# Nanobody design against a Streptomyces anti-sigma factor

Target, an anti-sigma factor from Streptomyces: MTEKNAQADAQSHVQHPTDEIRFVATGALPWEDVGPGVTVRTLPATPHNEAWIVRWAPGARWPGVDIHGGEERYYVLSGSLVDEGRLHREGDYVVLDKGTSHSPYSDTGATLLVTSTLV

Starting nanobody, numbered sequentially along the chain: QVQLVESGGGLVQAGGSLRLSCAASGRTFSLGSMGWFRQAPGKERESVAAINLIDGSTHYADSVKGRFTISRDNSKNTVYLQMNSLKPEDTAVYYCAADRFPLATSERTFRYWGQGTQVTVSS

Folding the sequences together gives this model.
């Protein structure tokens, strides 16, 4: 058992076994900078998964290479993102295997749901 | 998973120096940033310094600028906090933190945390 659960447990004060369901109003979460023109809302993590809402400002480009420590998936909630030469638009879903790397950018801006599996 | 272990804390006279170290292990190749936070008794934990592991740029709290320096070794698995001209108000538990995102600076963004090391500055 890893200590990652301590961070999740600190954000959800479990009173009973049935309190292990966590409800998140994502619109109330703060935006925080994570790259040039890239901000996130950090969603609660579990021992096996982490997740974010990721917002790309128009013209934002990841500086260098983003390398994935686990399997990553994203869904385009709005806008568009160019990733490895392909344009992804609202409704598109991308699976990135563990150990892959990419240098995405958005001309138009984009908002994504991103999840990462911790193995 | 990434594990962080701090070392180098201790008791020092005002005006003195300490160097803290934080060793990262596990899936460290996915890290984009590391930093130092501190928490004095009865206070909220606050950012002290951070380093972008991609481009090497650094950020410091105003209260430590010119006195503290964050740096990293060639492997990017270890970061240091050189603390010079220490003051009694620098007394705190110092925590190492790390995240995949290179511009992470806030406590809410950092994913991985060490156990902390005590720094006590006597007058």
């Amino acid at each position: 058992m890893t200590e990652k659960n301590a961070q999740a447990d600190a954000q959800s004060h479990v009173q009973h076994p049935t309190d292990e369901i966590r409800f998140v109003a994502t619109g109330a979460l703060p935006w925080e900078d994570v790259g040039p023109g890239v901000t996130v809302r950090t969603l609660p993590a579990t021992p096996h998964n982490e997740a974010w809402i990721v917002r790309w400002a128009p013209g934002a480009r990841w500086p260098g290479v983003d390398i994935h420590g686990g399997e990553e998936r994203y869904y385009v909630l709005s806008g568009s993102l160019v990733d490895e030469g392909r344009l992804h638009r609202e409704g598109d879903y991308v699976v990135l295997d563990k150990g892959t790397s990419h240098s995405p950018y958005s001309d138009t801006g984009a908002t994504l749901l991103v999840t990462s599996t911790l193995v | 998973q990434v594990q962080l272990v701090e070392s180098g804390g201790g008791l020092v006279q005002a005006g003195g120096s300490l160097r803290l170290s934080c060793a990262a292990s596990g899936r460290t190749f996915s890290l984009g940033s590391m930093g130092w936070f501190r928490q004095a008794p009865g206070k909220e934990r606050e950012s002290v310094a951070a380093i972008n592991l991609i481009d090497g740029s650094t950020h410091y709290a105003d209260s430590v600028k010119g006195r503290f320096t964050i740096s990293r070794d060639n492997s990017k698995n270890t970061v240091y906090l050189q603390m010079n001209s220490l003051k009694p108000e620098d007394t705190a538990v110092y925590y190492c933190a790390a995240d995949r995102f290179p511009l992470a600076t806030s406590e809410r963004t950092f994913r991985y945390w060490g156990q902390g090391t005590q720094v006590t500055v006597s007058s």

All structures and binding changes described here were predicted by computer, and none was measured experimentally.

## 1. R111→Y

The first design made R111→Y in the binder's CDR3 loop, and predicted binding was weaker than for the starting nanobody, which remained the reference. A positive side chain became a neutral aromatic one, but neither version could be placed reliably on the target, so no contacts explained the loss.

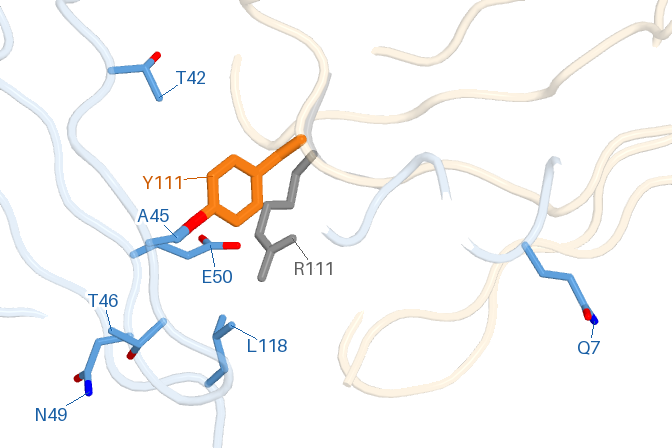
Binder R111→Y with target T46, E50 and L118, showing the old side chain in gray, the new one in orange and target residues in blue. Dashes in these pictures mark polar contacts in a single prediction; only those that persist from model to model count as bonds in the text.

## 2. I54→V and F101→I

Pairing I54→V in the binder's CDR2 with F101→I in CDR3 weakened predicted binding, and neither was kept. Both side chains shrank while staying hydrophobic. The binding geometry was uncertain, and the two effects could not be separated.

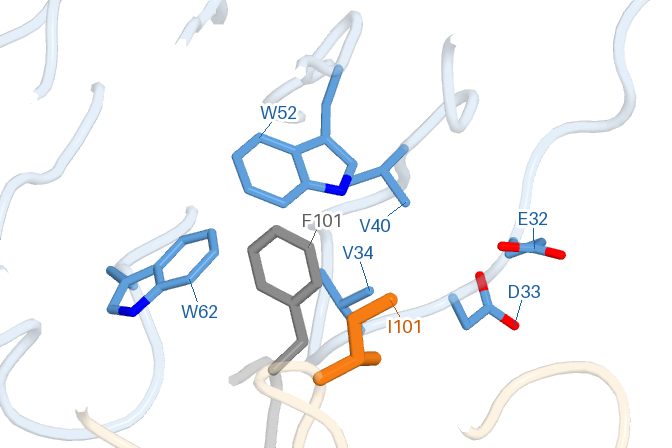
Binder F101→I with target V34, V40, W52 and W62.

## 3. T109→Y

With T109→Y in CDR3, the binder was predicted to bind more weakly than the reference. A small, branched side chain gave way to a large ring, but without a trustworthy pose the cause stayed open. Threonine was retained.

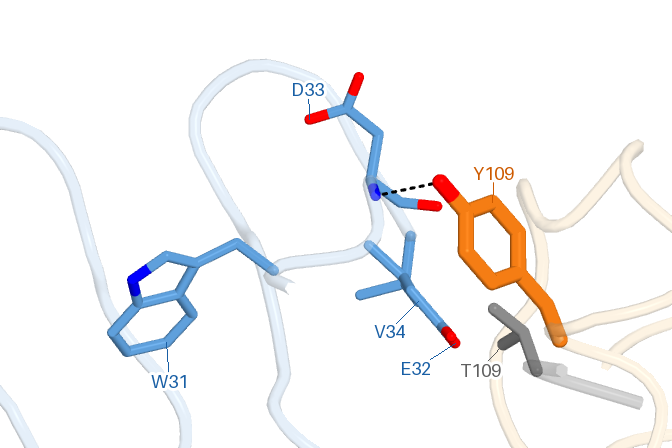
Binder T109→Y with target W31, E32, D33 and V34.

## 4. R100→Y

Predicted binding fell after R100→Y in the binder's CDR3, and the substitution was discarded. It removed a flexible, positively charged side chain, although the modelled complexes were too uncertain to show whether that charge had a partner.

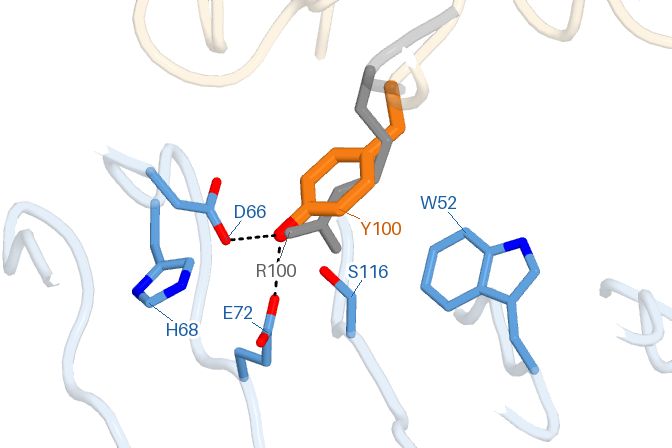
Binder R100→Y with target W52, D66 and E72.

## 5. R100→G and R111→S

This design combined R100→G and R111→S in the binder's CDR3 and gave weaker predicted binding, leaving the reference unchanged. The loop lost two positive charges and probably gained flexibility. No dependable contacts were available, and neither substitution could be blamed alone.

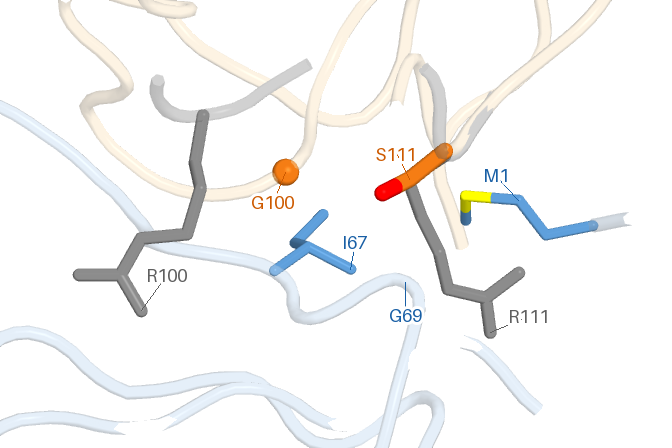
Binder R100→G and R111→S with target M1, I67 and G69, the old binder superimposed on the new pose.

## 6. S30→G and F101→L

Together, S30→G in the binder's CDR1 and F101→L in CDR3 made predicted binding weaker, so both were dropped. One removed a hydroxyl group and the other an aromatic ring. With the nanobody's placement still unresolved, either could have been responsible.

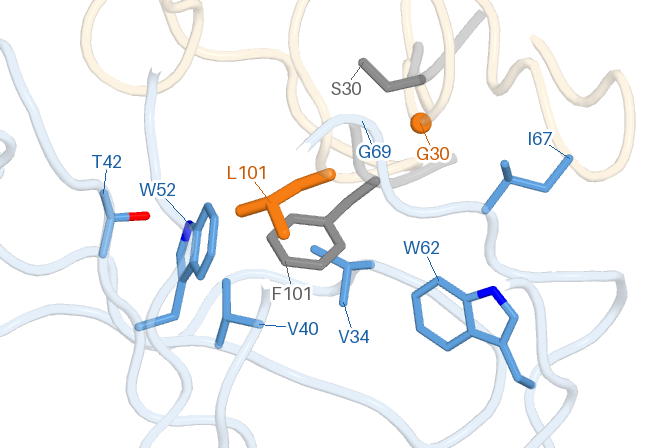
Binder S30→G and F101→L with target V34, W52, W62, I67 and G69.

## 7. F29→D

The substitution F29→D in the binder's CDR1 strengthened predicted binding, and this design became the reference. Whereas the phenylalanine version had no reliable placement, the nanobody now took a defined pose, with its D29 just grazing target I67.

So slight a contact hardly explained the gain. Replacing a bulky hydrophobic ring with a small charged group may instead have changed how CDR1 sat against the target.

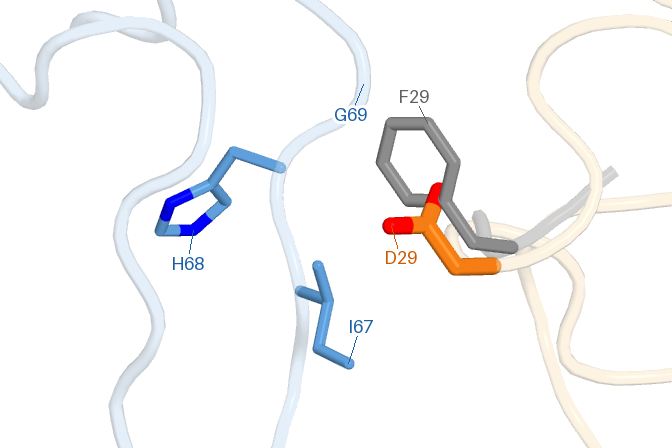
Binder F29→D with target I67, H68 and G69.

## 8. T109→L

Predicted binding grew stronger with T109→L in the binder's CDR3, which joined F29→D in the reference. Threonine had only brushed E32 and V34 on a target strand, whereas leucine packed against both. Its longer, nonpolar side chain plausibly made a better match for the valine and the hydrocarbon part of the glutamate. Size alone was not enough, since tyrosine had fared poorly here in design 3, albeit on a different background.

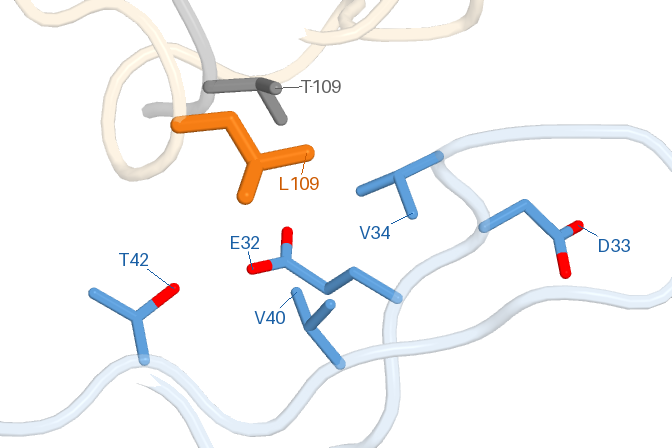
Binder T109→L with target E32, V34, V40 and T42.

## 9. L103→Y

Introducing L103→Y into the binder's CDR3 led to weaker predicted binding, and design 8 stayed the reference. Leucine had lain against target D33, V34, G35 and P36, with a backbone-to-backbone hydrogen bond to V34. With tyrosine the pose shifted: the residue reached target P63 but lost both the D33 contact and the hydrogen bond. In this version of the loop, accommodating the ring apparently cost more than the new contact returned.

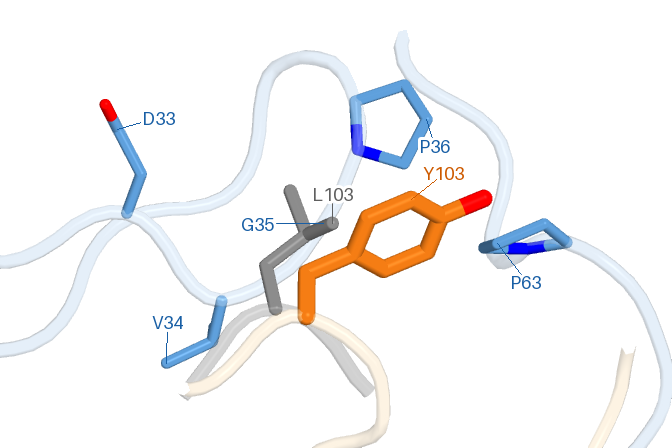
Binder L103→Y with target D33, V34, G35, P36 and P63.

## 10. L109→F

The binder's CDR3 substitution L109→F made predicted binding much weaker and was rejected. Leucine had rested against target E32 and V34, but with phenylalanine the nanobody no longer had a credible pose. Taken with design 3, this suggested that the site suited a flexible aliphatic side chain better than a rigid aromatic ring.

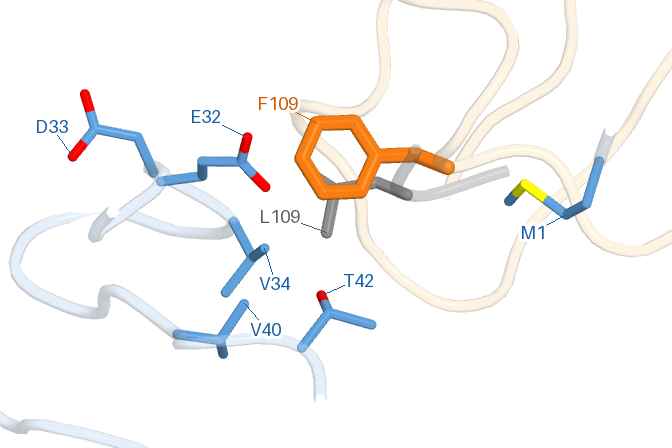
Binder L109→F with target E32, V34, V40 and T42.

## 11. D99→G and L103→Y

When D99→G and L103→Y were made together in the binder's CDR3, predicted binding became much stronger. Both were carried into the new reference.

Binder position 99 had no persistent target contact before or after. Binder Y103 now preserved what leucine had done, lying along target D33 through P36 and keeping the backbone hydrogen bond to V34. In CDR1, binder R27 also gained packing against target K98.

This design differed from design 9 only by D99→G, so glycine made the difference when tyrosine was present. Its backbone freedom, or the removal of a negative charge, may have let the loop seat the ring without losing the hydrogen bond. Glycine was never tried alone, so whether tyrosine added anything remained unknown.

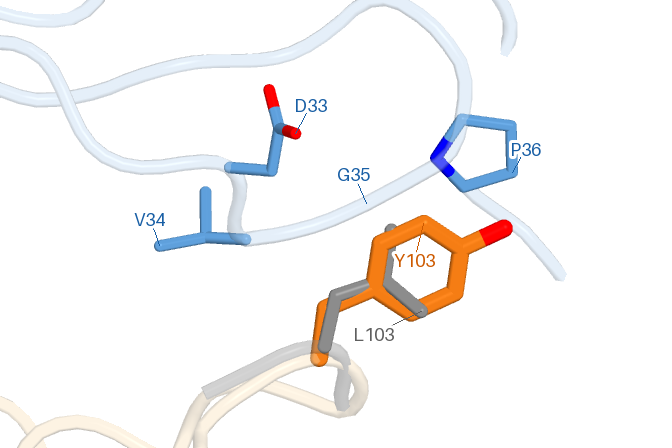
Binder L103→Y with target D33, V34, G35 and P36.

## 12. S30→R

Much weaker predicted binding followed S30→R in the binder's CDR1, so serine stayed. It had lightly touched target I67 and G69, while arginine formed a salt bridge with target E50 and leaned on L118 in a shifted pose.

Binder Y103 picked up target P63, and binder R108 picked up target P30. However, binder R27, D29 and Y103 lost their packing against target K98, I67 and D33, respectively. The new salt bridge seemingly could not repay the disruption of the existing fit.

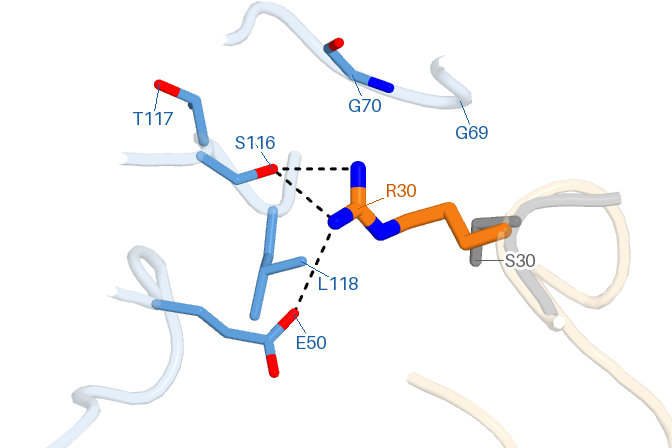
Binder S30→R with target E50, G69 and L118, the old binder superimposed on the new pose.

## 13. R100→G

On its own, R100→G in the binder's CDR3 weakened predicted binding and was not kept. Arginine had packed against target W52 and formed salt bridges with target D66 and E72, whereas glycine only skimmed target W62. An aromatic ring beside acidic groups suits arginine's long chain and flat, positive tip. Losing that match probably explained the result, consistent with designs 4 and 5, which also removed this arginine.

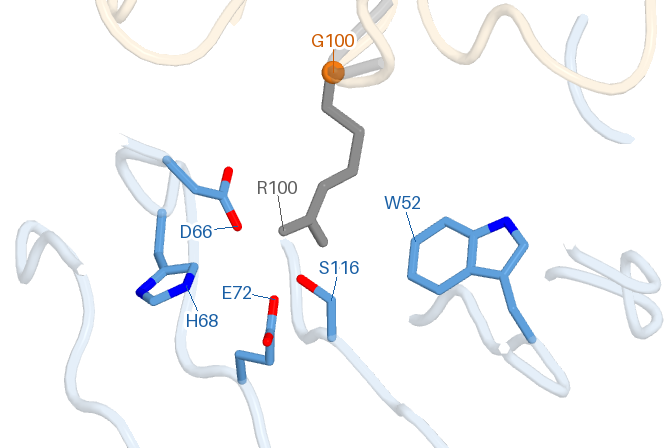
Binder R100→G with target W52, D66 and E72.

## 14. R108→M

Predicted binding was essentially unchanged by R108→M in the binder's CDR3, and the reference stood. Arginine had packed against target E32 and T42 and made a salt bridge with E32. Methionine made only glancing contact with those residues and target P30. The contacts did not explain the tie, though a salt bridge can be worth little once the cost of shedding water is paid.

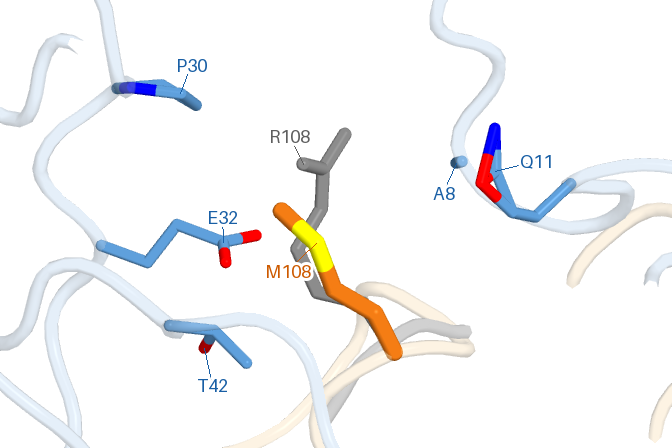
Binder R108→M with target P30, E32 and T42.

## 15. E107→K

The charge reversal E107→K in the binder's CDR3 left predicted binding about the same and was not adopted. Neither side chain engaged the target consistently, which probably explained the tolerance. Binder F101 lost its packing against target W62 without evident cost.

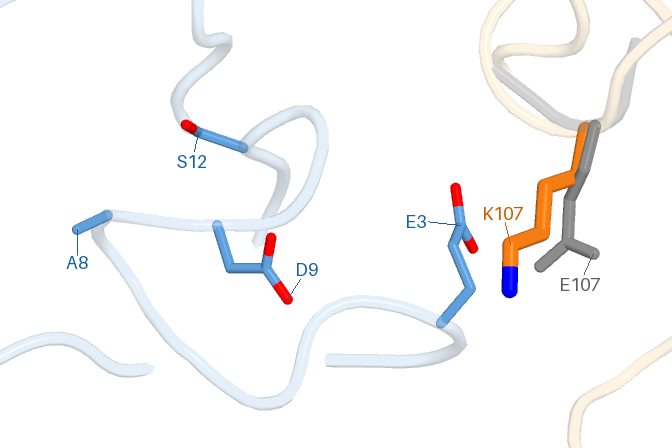
Binder E107→K with target E3, A8, D9 and S12.

## What the predictions favored

Design 11 was the best overall, carrying F29→D, D99→G, L103→Y and T109→L. It had a confidently modelled interface and much stronger predicted binding than the starting nanobody.

Final sequence: QVQLVESGGGLVQAGGSLRLSCAASGRTDSLGSMGWFRQAPGKERESVAAINLIDGSTHYADSVKGRFTISRDNSKNTVYLQMNSLKPEDTAVYYCAAGRFPYATSERLFRYWGQGTQVTVSS

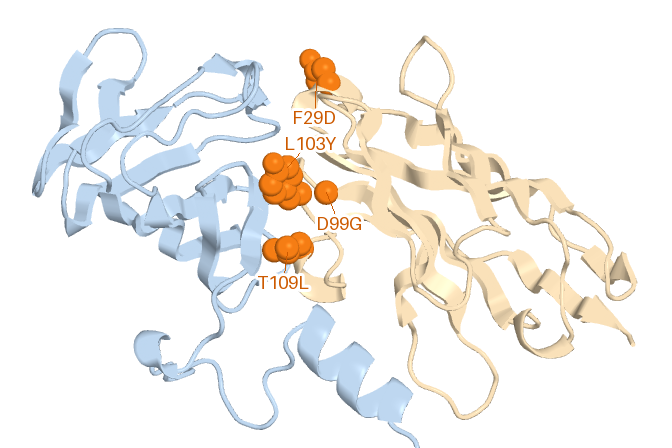
The whole final complex, with the target pale blue, the binder pale orange and side chains that differ from the start as orange spheres.

CDR3 carried most of the interface. The predictions favored arginine at binder position 100, facing target W52, D66 and E72, and leucine at binder position 109, against target E32 and V34. Binder F101 lay among target V34, V40, W52 and W62, suggesting a preference for an aromatic ring, although it was never replaced alone. At binder position 103, keeping the backbone hydrogen bond to target V34 appeared important, and tyrosine was favored only alongside glycine at 99. In CDR1, the predictions preferred aspartate to phenylalanine at 29 and serine to arginine at 30.

Binder positions 107 and 108 tolerated the substitutions tried. The changes to avoid, according to the predictions, were removing binder R100, placing an aromatic ring at 109, and adding bulk that shifted the pose, as with arginine at 30 or tyrosine at 103 without glycine at 99.